# Nanobody variants against a bacterial DUF3768 protein

A loop tyrosine, next to a proline, marked the site where a nanobody met its target, a bacterial DUF3768 domain-containing protein. All structures and binding outcomes described here were predicted, and none was measured.

Target sequence: MLTTHNPAKIAALNDAARKSFSGCRVYMTPGVQALYQTQAIAARVQAYDDFNQRNDPYGEHDFGSFEFCGETIFWKIEYYDLDFQMHSLDPSDPDITARVLTIMLGHEY

Starting nanobody: QLQLVESGGGLVQAGGSMRLSCAASRNVDIDIMGWHRQAPGKQRELVAKIQRGRIARADSVKGRFTISRDNTKNTVYLQMNSLKVEDTAVYYCAARVRGYADFYWGQGTQVTVSS

In silico complex, binder last:
Amino acid sequence: MLTTHNPAKIAALNDAARKSFSGCRVYMTPGVQALYQTQAIAARVQAYDDFNQRNDPYGEHDFGSFEFCGETIFWKIEYYDLDFQMHSLDPSDPDITARVLTIMLGHEY
Amino acid sequence: QLQLVESGGGLVQAGGSMRLSCAASRNVDIDIMGWHRQAPGKQRELVAKIQRGRIARADSVKGRFTISRDNTKNTVYLQMNSLKVEDTAVYYCAARVRGYADFYWGQGTQVTVSS
Repeated sequence: MLTTHNPAKIAALNDAARKSFSGCRVYMTPGVQALYQTQAIAARVQAYDDFNQRNDPYGEHDFGSFEFCGETIFWKIEYYDLDFQMHSLDPSDPDITARVLTIMLGHEY
Repeated sequence: QLQLVESGGGLVQAGGSMRLSCAASRNVDIDIMGWHRQAPGKQRELVAKIQRGRIARADSVKGRFTISRDNTKNTVYLQMNSLKVEDTAVYYCAARVRGYADFYWGQGTQVTVSS
């Protein structure tokens, strides 16, 4: 399914979900949990603002990484339909989109 | 070091068709592949991308351009139909590889559409 690219609206929805952990399902991988620092890592994800043309050329604010205690932490937002059966038809429409935020180590990405 | 190699560009008459290809130099796990373009005096813009089955494209190419990815996940194609003079630009392939934060970019291929 093809969608009209609306990066500003998608980024706003992604920022809101990431900053609040509201409006998305948040998953931390076993590797991240094993660091015993999940609250600090979550706070860094919520505060993340290092988007640029190299890492975010589409302007969606759906992906990022940072260093934490010698580990590289990645986070990403993926877009599903409300039943989690397929990708969302339109990530800019929260009425048909379920967001999943995954926080993971580099090798789990 | 991973390289993205574009091919298929050139000169084409308005109304014509052209197919661009972009291949990764190594077999790596690529999360997103897509095409951007930059016309003279303009900012680089998204043309189309494909990520895990989701396709997004610019309104200006809706109905005319089709992006596809082969079974290997290391090659992406852009089928451009009903070409217009305003489609003239350098077309860049872009990919994000699992485990890397920054996108990889090709050197670009010139597409010139004559009236």

Numbering runs sequentially along each chain, without an antibody scheme. Every change was made to the binder, and each mutant was built from and compared with the current lead, initially the starting nanobody.

## The CDR2 edge

The first change, Arg52→Gly, removed a side chain that formed a salt bridge with target Glu78 and lay against His87, close to Lys76. The mutant's predicted hold was firmer, and it became the current lead. Gly52 only grazed target His87, losing a backbone hydrogen bond to it. Relief of repulsion from Lys76, or greater backbone freedom, may have outweighed the lost contacts.

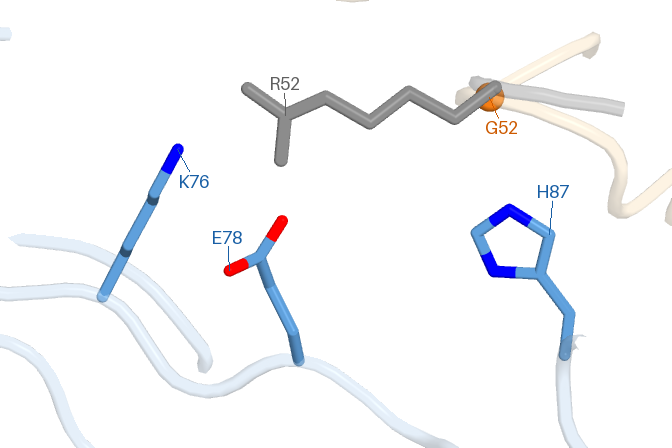
Arg52→Gly, with the old side chain gray, the new residue orange, and target Lys76, Glu78 and His87 blue. Throughout, dashed lines are the polar contacts of just the one model drawn; only those that persist from model to model count as bonds in the text.

## CDR3 and its surroundings

In Arg98→Ile + Ala101→Ile + Phe103→Tyr, the original arginine rested on target Tyr109, the alanine brushed Phe63 and Phe74, and the phenylalanine covered Asn55, Pro57 and Tyr58. The combination was modelled as strongly affinity-reducing. No reliable complex emerged, and no single change could be blamed.

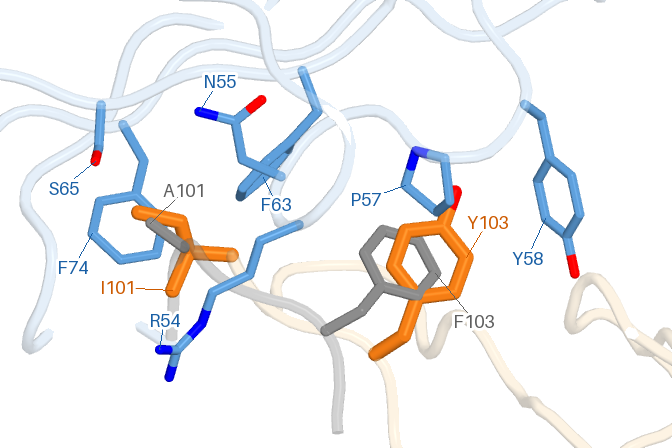
Phe103→Tyr + Ala101→Ile near target Asn55, Pro57, Tyr58 and Phe63.

Gly99→Asp altered a residue lightly touching target Phe74, Gly106 and Tyr109. According to the structural model, binding decreased greatly, with no dependable placement. A carboxylate may have suited this aromatic patch poorly, or the loop may have needed glycine's flexibility.

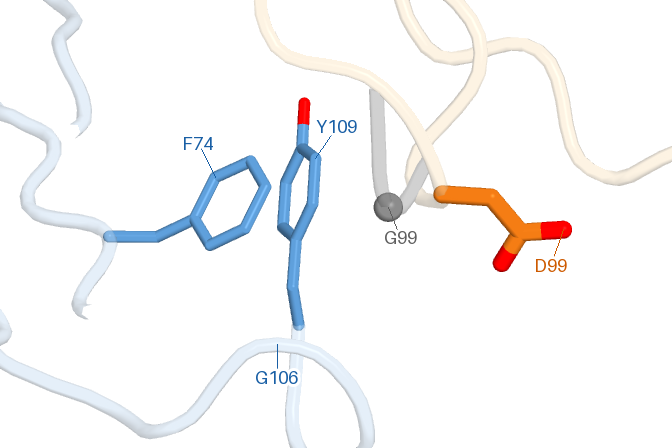
Gly99→Asp beside target Phe74, Gly106 and Tyr109.

Lys49→Tyr + Arg96→Val + Ala101→Trp replaced a lysine paired with target Glu60, an arginine contacting Phe63 and Tyr109, and the alanine near Phe74. In silico, affinity declined steeply. The binding mode was unresolved, leaving lost polar contacts and crowding both plausible.

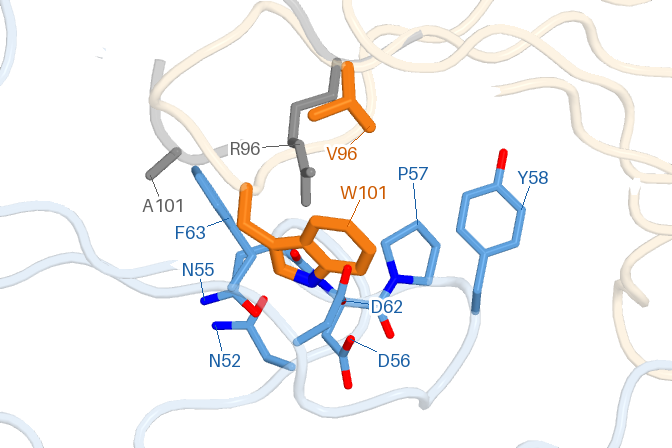
Ala101→Trp + Arg96→Val, overlaid on the earlier pose near target Asn55, Asp62 and Phe63.

Asp102→Phe removed the salt-bridge partner of target Arg54. The prediction read as a probable large loss in affinity. No convincing complex formed, perhaps because a phenyl ring could not replace the charge pairing.

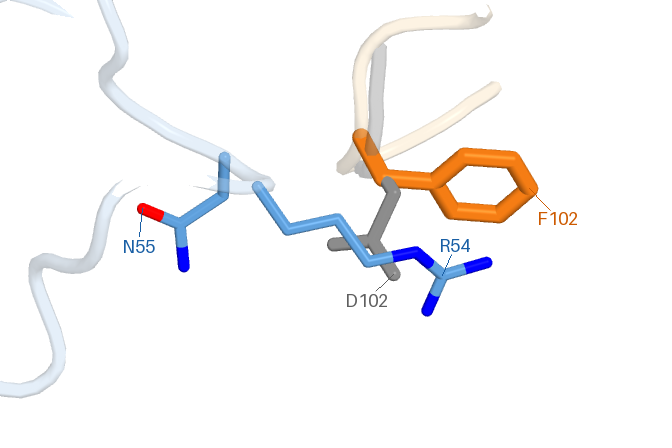
Asp102→Phe beside target Arg54 and Asn55.

Ala94→Leu enlarged a residue that scarcely reached target Tyr58. The computed verdict was highly beneficial, and the change joined Gly52 in the current lead. Leu94 packed against target Pro57 and Tyr58, probably filling a hydrophobic gap. Binder Trp35 and His36 gained hydrogen bonds to the same loop, while binder Ile32 left Tyr58 and Ile55 lost a backbone bond to target Met1.

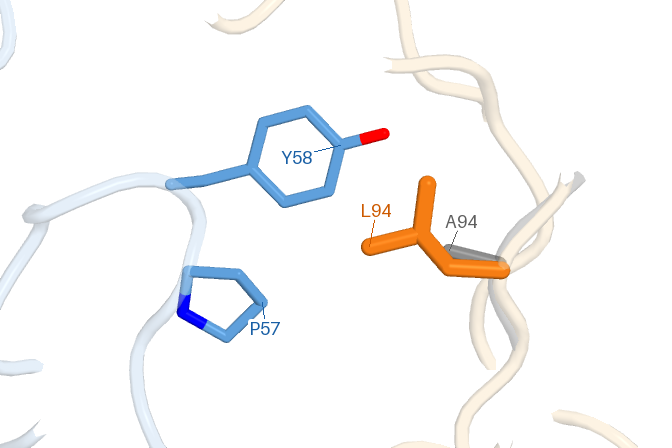
Ala94→Leu beside target Pro57 and Tyr58.

## Around the target's aromatic residues

Tyr100→Ile exchanged a ring that skimmed target Phe63, Phe74 and Tyr109. The predicted hold was neither firmer nor looser, so the current lead stood. Ile100 still brushed both phenylalanines, suggesting that the ring had contributed little.

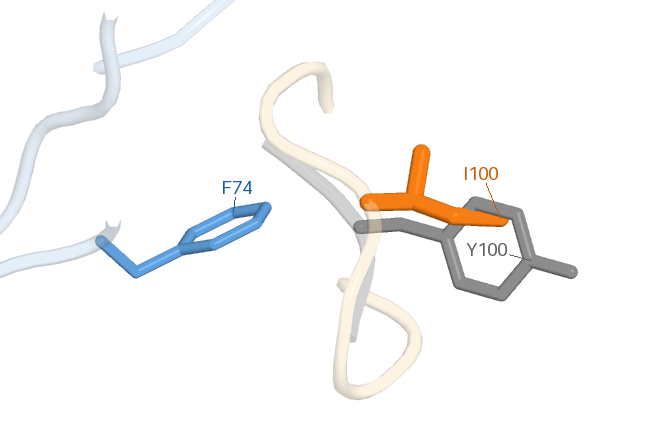
Tyr100→Ile near target Phe74.

Lys49→Trp replaced the CDR2 lysine lying along target Tyr58 and paired with Glu60. In the modelled complex, this was a severely affinity-reducing change. Tryptophan touched both residues without the salt bridge, the binder shifted, and hydrogen bonds to target Pro57, Tyr58 and Tyr109 disappeared. Lost charge and added bulk probably both mattered.

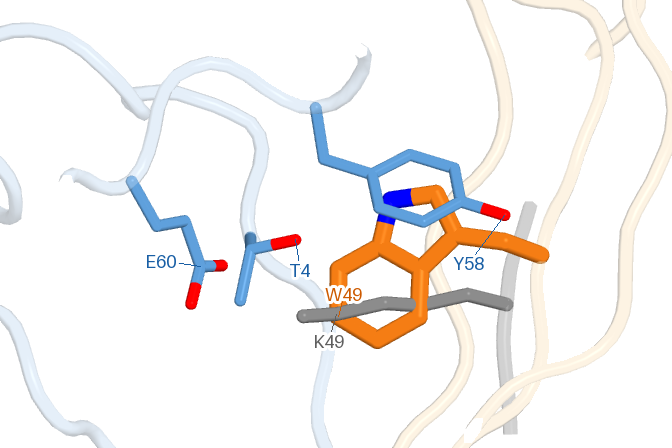
Lys49→Trp among target Thr4, Tyr58 and Glu60.

Phe103→Leu shrank the side chain covering target Asn55, Pro57 and Tyr58. The model indicated greatly decreased binding and gave no trustworthy arrangement. Leucine presumably lacked the broad, flat face that packs well against proline and tyrosine rings.

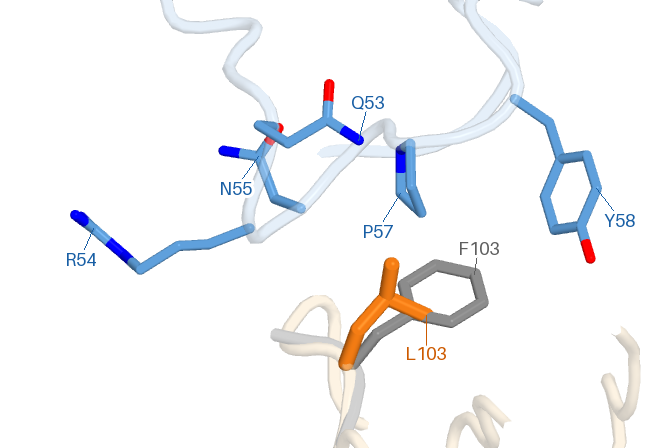
Phe103→Leu, overlaid on the earlier pose beside target Asn55, Pro57 and Tyr58.

Arg96→Glu reversed the charge of a residue resting on target Phe63 and hydrogen-bonded to Tyr109. Computed affinity fell far below that of the current lead. The geometry was uncertain, but a shorter, acidic side chain probably fitted poorly near target Asp62.

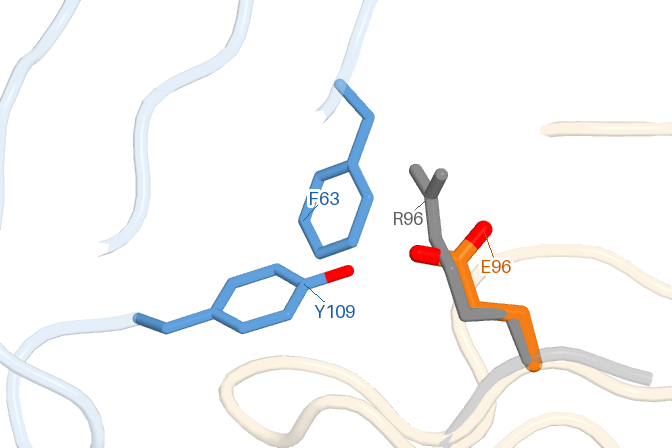
Arg96→Glu, overlaid on the earlier pose beside target Phe63 and Tyr109.

Arg54→Tyr + Leu94→Gln + Arg96→Lys altered the binder's contacts with target Glu60, Tyr79 and Pro91, with Pro57 and Tyr58, and with Phe63 and Tyr109, respectively. The prediction pointed to a heavy loss in affinity, with no settled complex. Polar glutamine in a hydrophobic gap was one possible cause, though it was not tested alone.

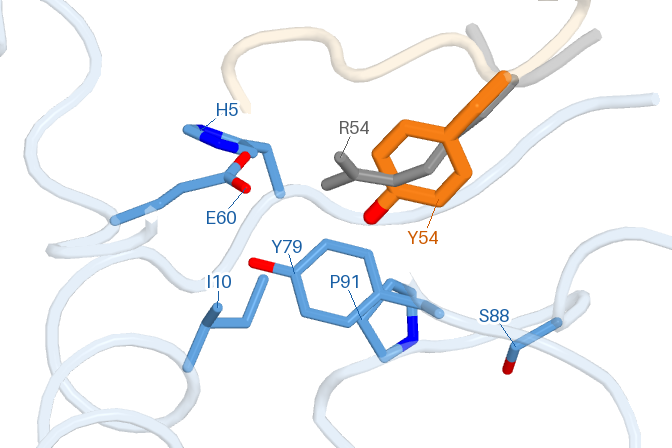
Arg54→Tyr, overlaid on the earlier pose near target Glu60, Tyr79 and Pro91.

Tyr100→Val revisited the ring at the fringe of target Phe63, Phe74 and Tyr109. The change was computed to be inconsequential and was not kept. Like isoleucine, valine grazed the phenylalanines, consistent with a tolerant position.

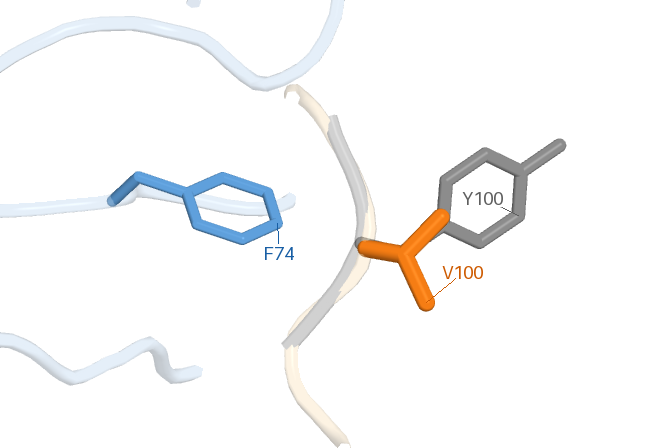
Tyr100→Val near target Phe74.

## Across the CDR2 and CDR3 contacts

Arg54→Asp + Arg98→Ile + Tyr100→Ile replaced the arginines at target Glu60 and Tyr109, along with that peripheral ring. Against the current lead, the predicted hold was much looser. Asp54 hydrogen-bonded to target His87, Ile98 still met Tyr109, and Ile100 stayed marginal. Binder Ile55 gained a backbone bond to target Thr3, while binder Trp35 lost its bond to Tyr58. An acid near target Glu60 may have been unfavorable, but the effects could not be separated.

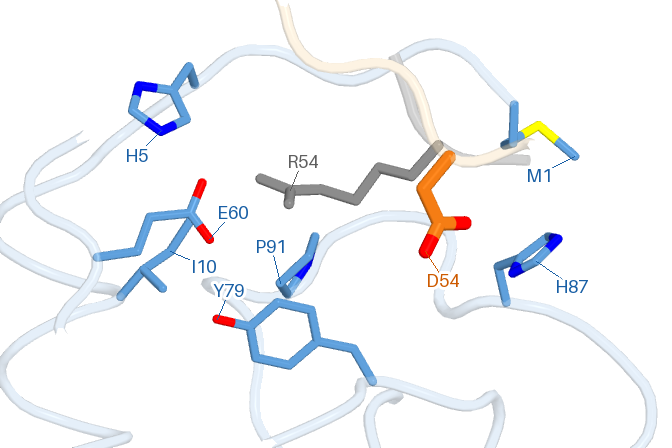
Arg54→Asp among target Glu60, Tyr79, His87 and Pro91.

Arg96→Gln + Asp102→Arg + Phe103→Val altered side chains engaging target Tyr109, Arg54 and the Pro57–Tyr58 pair, respectively. Together they were predicted to be sharply affinity-reducing. The binder could not be placed reliably, possibly reflecting both diminished packing and repulsion from target Arg54.

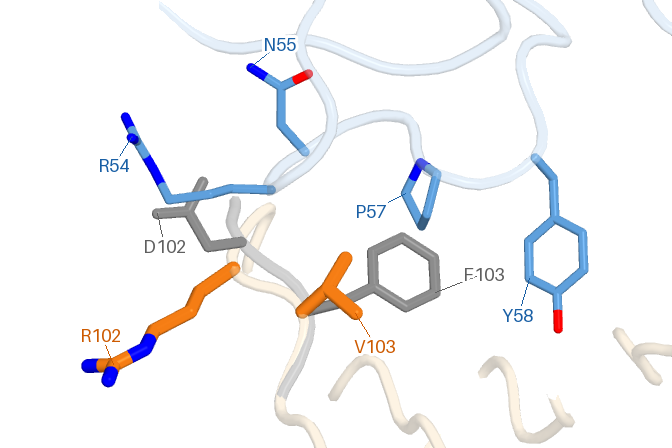
Asp102→Arg + Phe103→Val, overlaid on the earlier pose near target Arg54, Pro57 and Tyr58.

Arg54→Trp + Arg98→Lys + Phe103→Trp changed the arginines at target Glu60 and Tyr109 and the ring over Pro57 and Tyr58. According to the model, binding increased, and all three changes entered the current lead. Trp54 gave up the salt bridge but lay against target His87 and Pro91, hydrogen-bonding to His87 and the Ser88 backbone. Trp103 kept phenylalanine's contacts and added a hydrogen bond to the target's Asn55 backbone, while Lys98 stayed on Tyr109. Binder Arg96 gained a salt bridge to target Asp62, and binder Arg57 released target Leu2 and His5. Indole's combination of a broad surface and a hydrogen-bond donor may have helped, although credit belonged to the set.

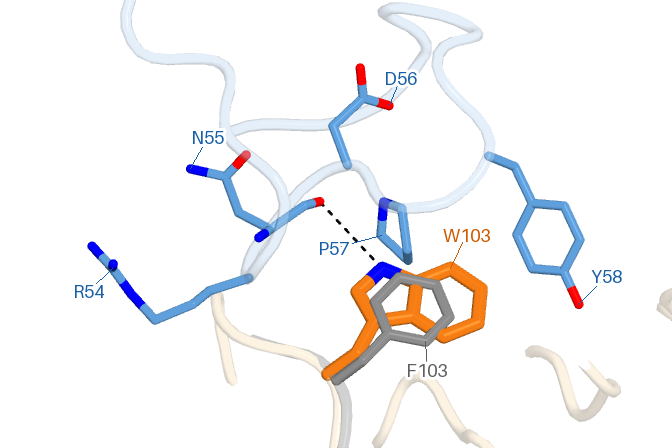
Phe103→Trp beside target Arg54, Asn55, Pro57 and Tyr58.

## The charged contacts

Asp102→Ser took away the carboxylate paired with target Arg54. In silico, affinity declined. Ser102 made no lasting contact, binder Trp103 lost its backbone bond to that arginine, and binder Asp31 no longer packed against target Tyr109. New contacts from binder Trp54 to target His5, Ile10 and Glu60 apparently could not compensate for the salt bridge.

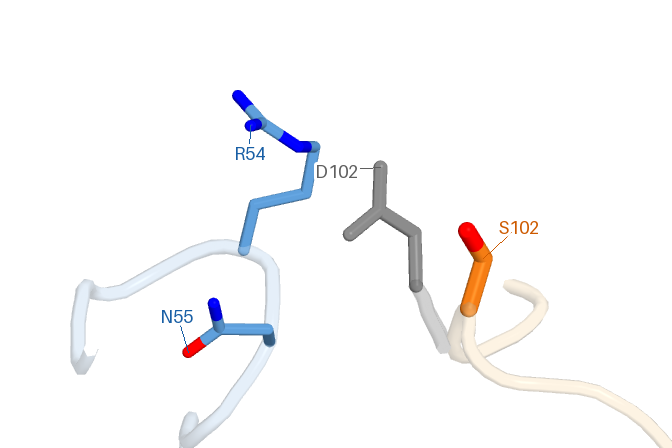
Asp102→Ser beside target Arg54 and Asn55.

Asp31→Ile + Arg96→Tyr + Asp102→Tyr replaced the charged partners of target Tyr109, Asp62 and Arg54. The prediction suggested a large loss in affinity and yielded no credible complex. Removing several polar anchors together was the likely reason.

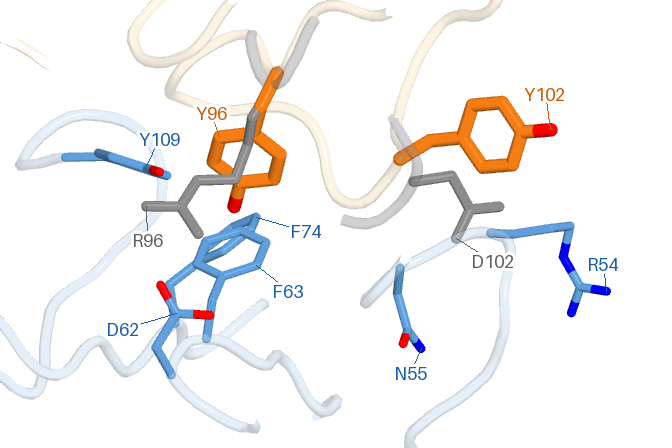
Arg96→Tyr + Asp102→Tyr, overlaid on the earlier pose near target Arg54, Asp62 and Tyr109.

Lys49→Met put a neutral chain in place of the lysine spanning target Tyr58 and Glu60. The computed verdict was detrimental. Methionine preserved the Tyr58 packing but not the salt bridge. Binder Asp59 and Lys62 gained hydrogen bonds to target Thr4, while binder Asp31 lost its packing on Tyr109. As with tryptophan at this position, the missing charge appeared to matter.

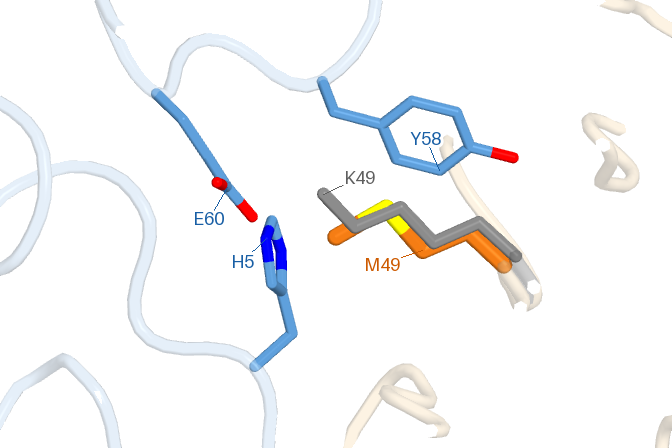
Lys49→Met among target His5, Tyr58 and Glu60.

## The whole interface

The best design carried Arg52→Gly + Arg54→Trp + Ala94→Leu + Arg98→Lys + Phe103→Trp. It was predicted to bind far better than the starting nanobody, through a confidently modelled interface.

Final sequence: QLQLVESGGGLVQAGGSMRLSCAASRNVDIDIMGWHRQAPGKQRELVAKIQGGWIARADSVKGRFTISRDNTKNTVYLQMNSLKVEDTAVYYCLARVKGYADWYWGQGTQVTVSS

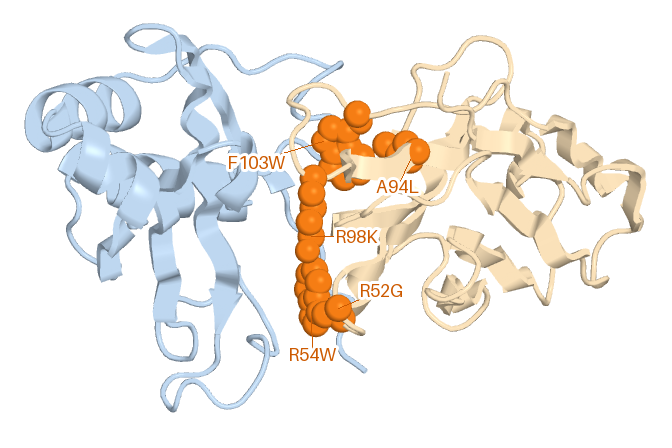
The final complex, with the target pale blue, the binder pale orange and side chains differing from the start as orange spheres.

The predictions favored enclosing target Pro57 and Tyr58 with leucine at binder position 94 and a large aromatic at 103, supported by framework His36, Leu46 and Trp105. Around this core they favored complementary charges, with binder Lys49, Arg96 and Asp102 facing target Glu60, Asp62 and Arg54. On the binder's flanks, glycine was preferred to arginine at 52, Trp54 and Lys98 did well in combination with Trp103, and position 100 accepted smaller hydrophobic residues. The predictions argued against neutralizing binder position 49 or 102, shrinking 103, or placing an acid at 96 or 99.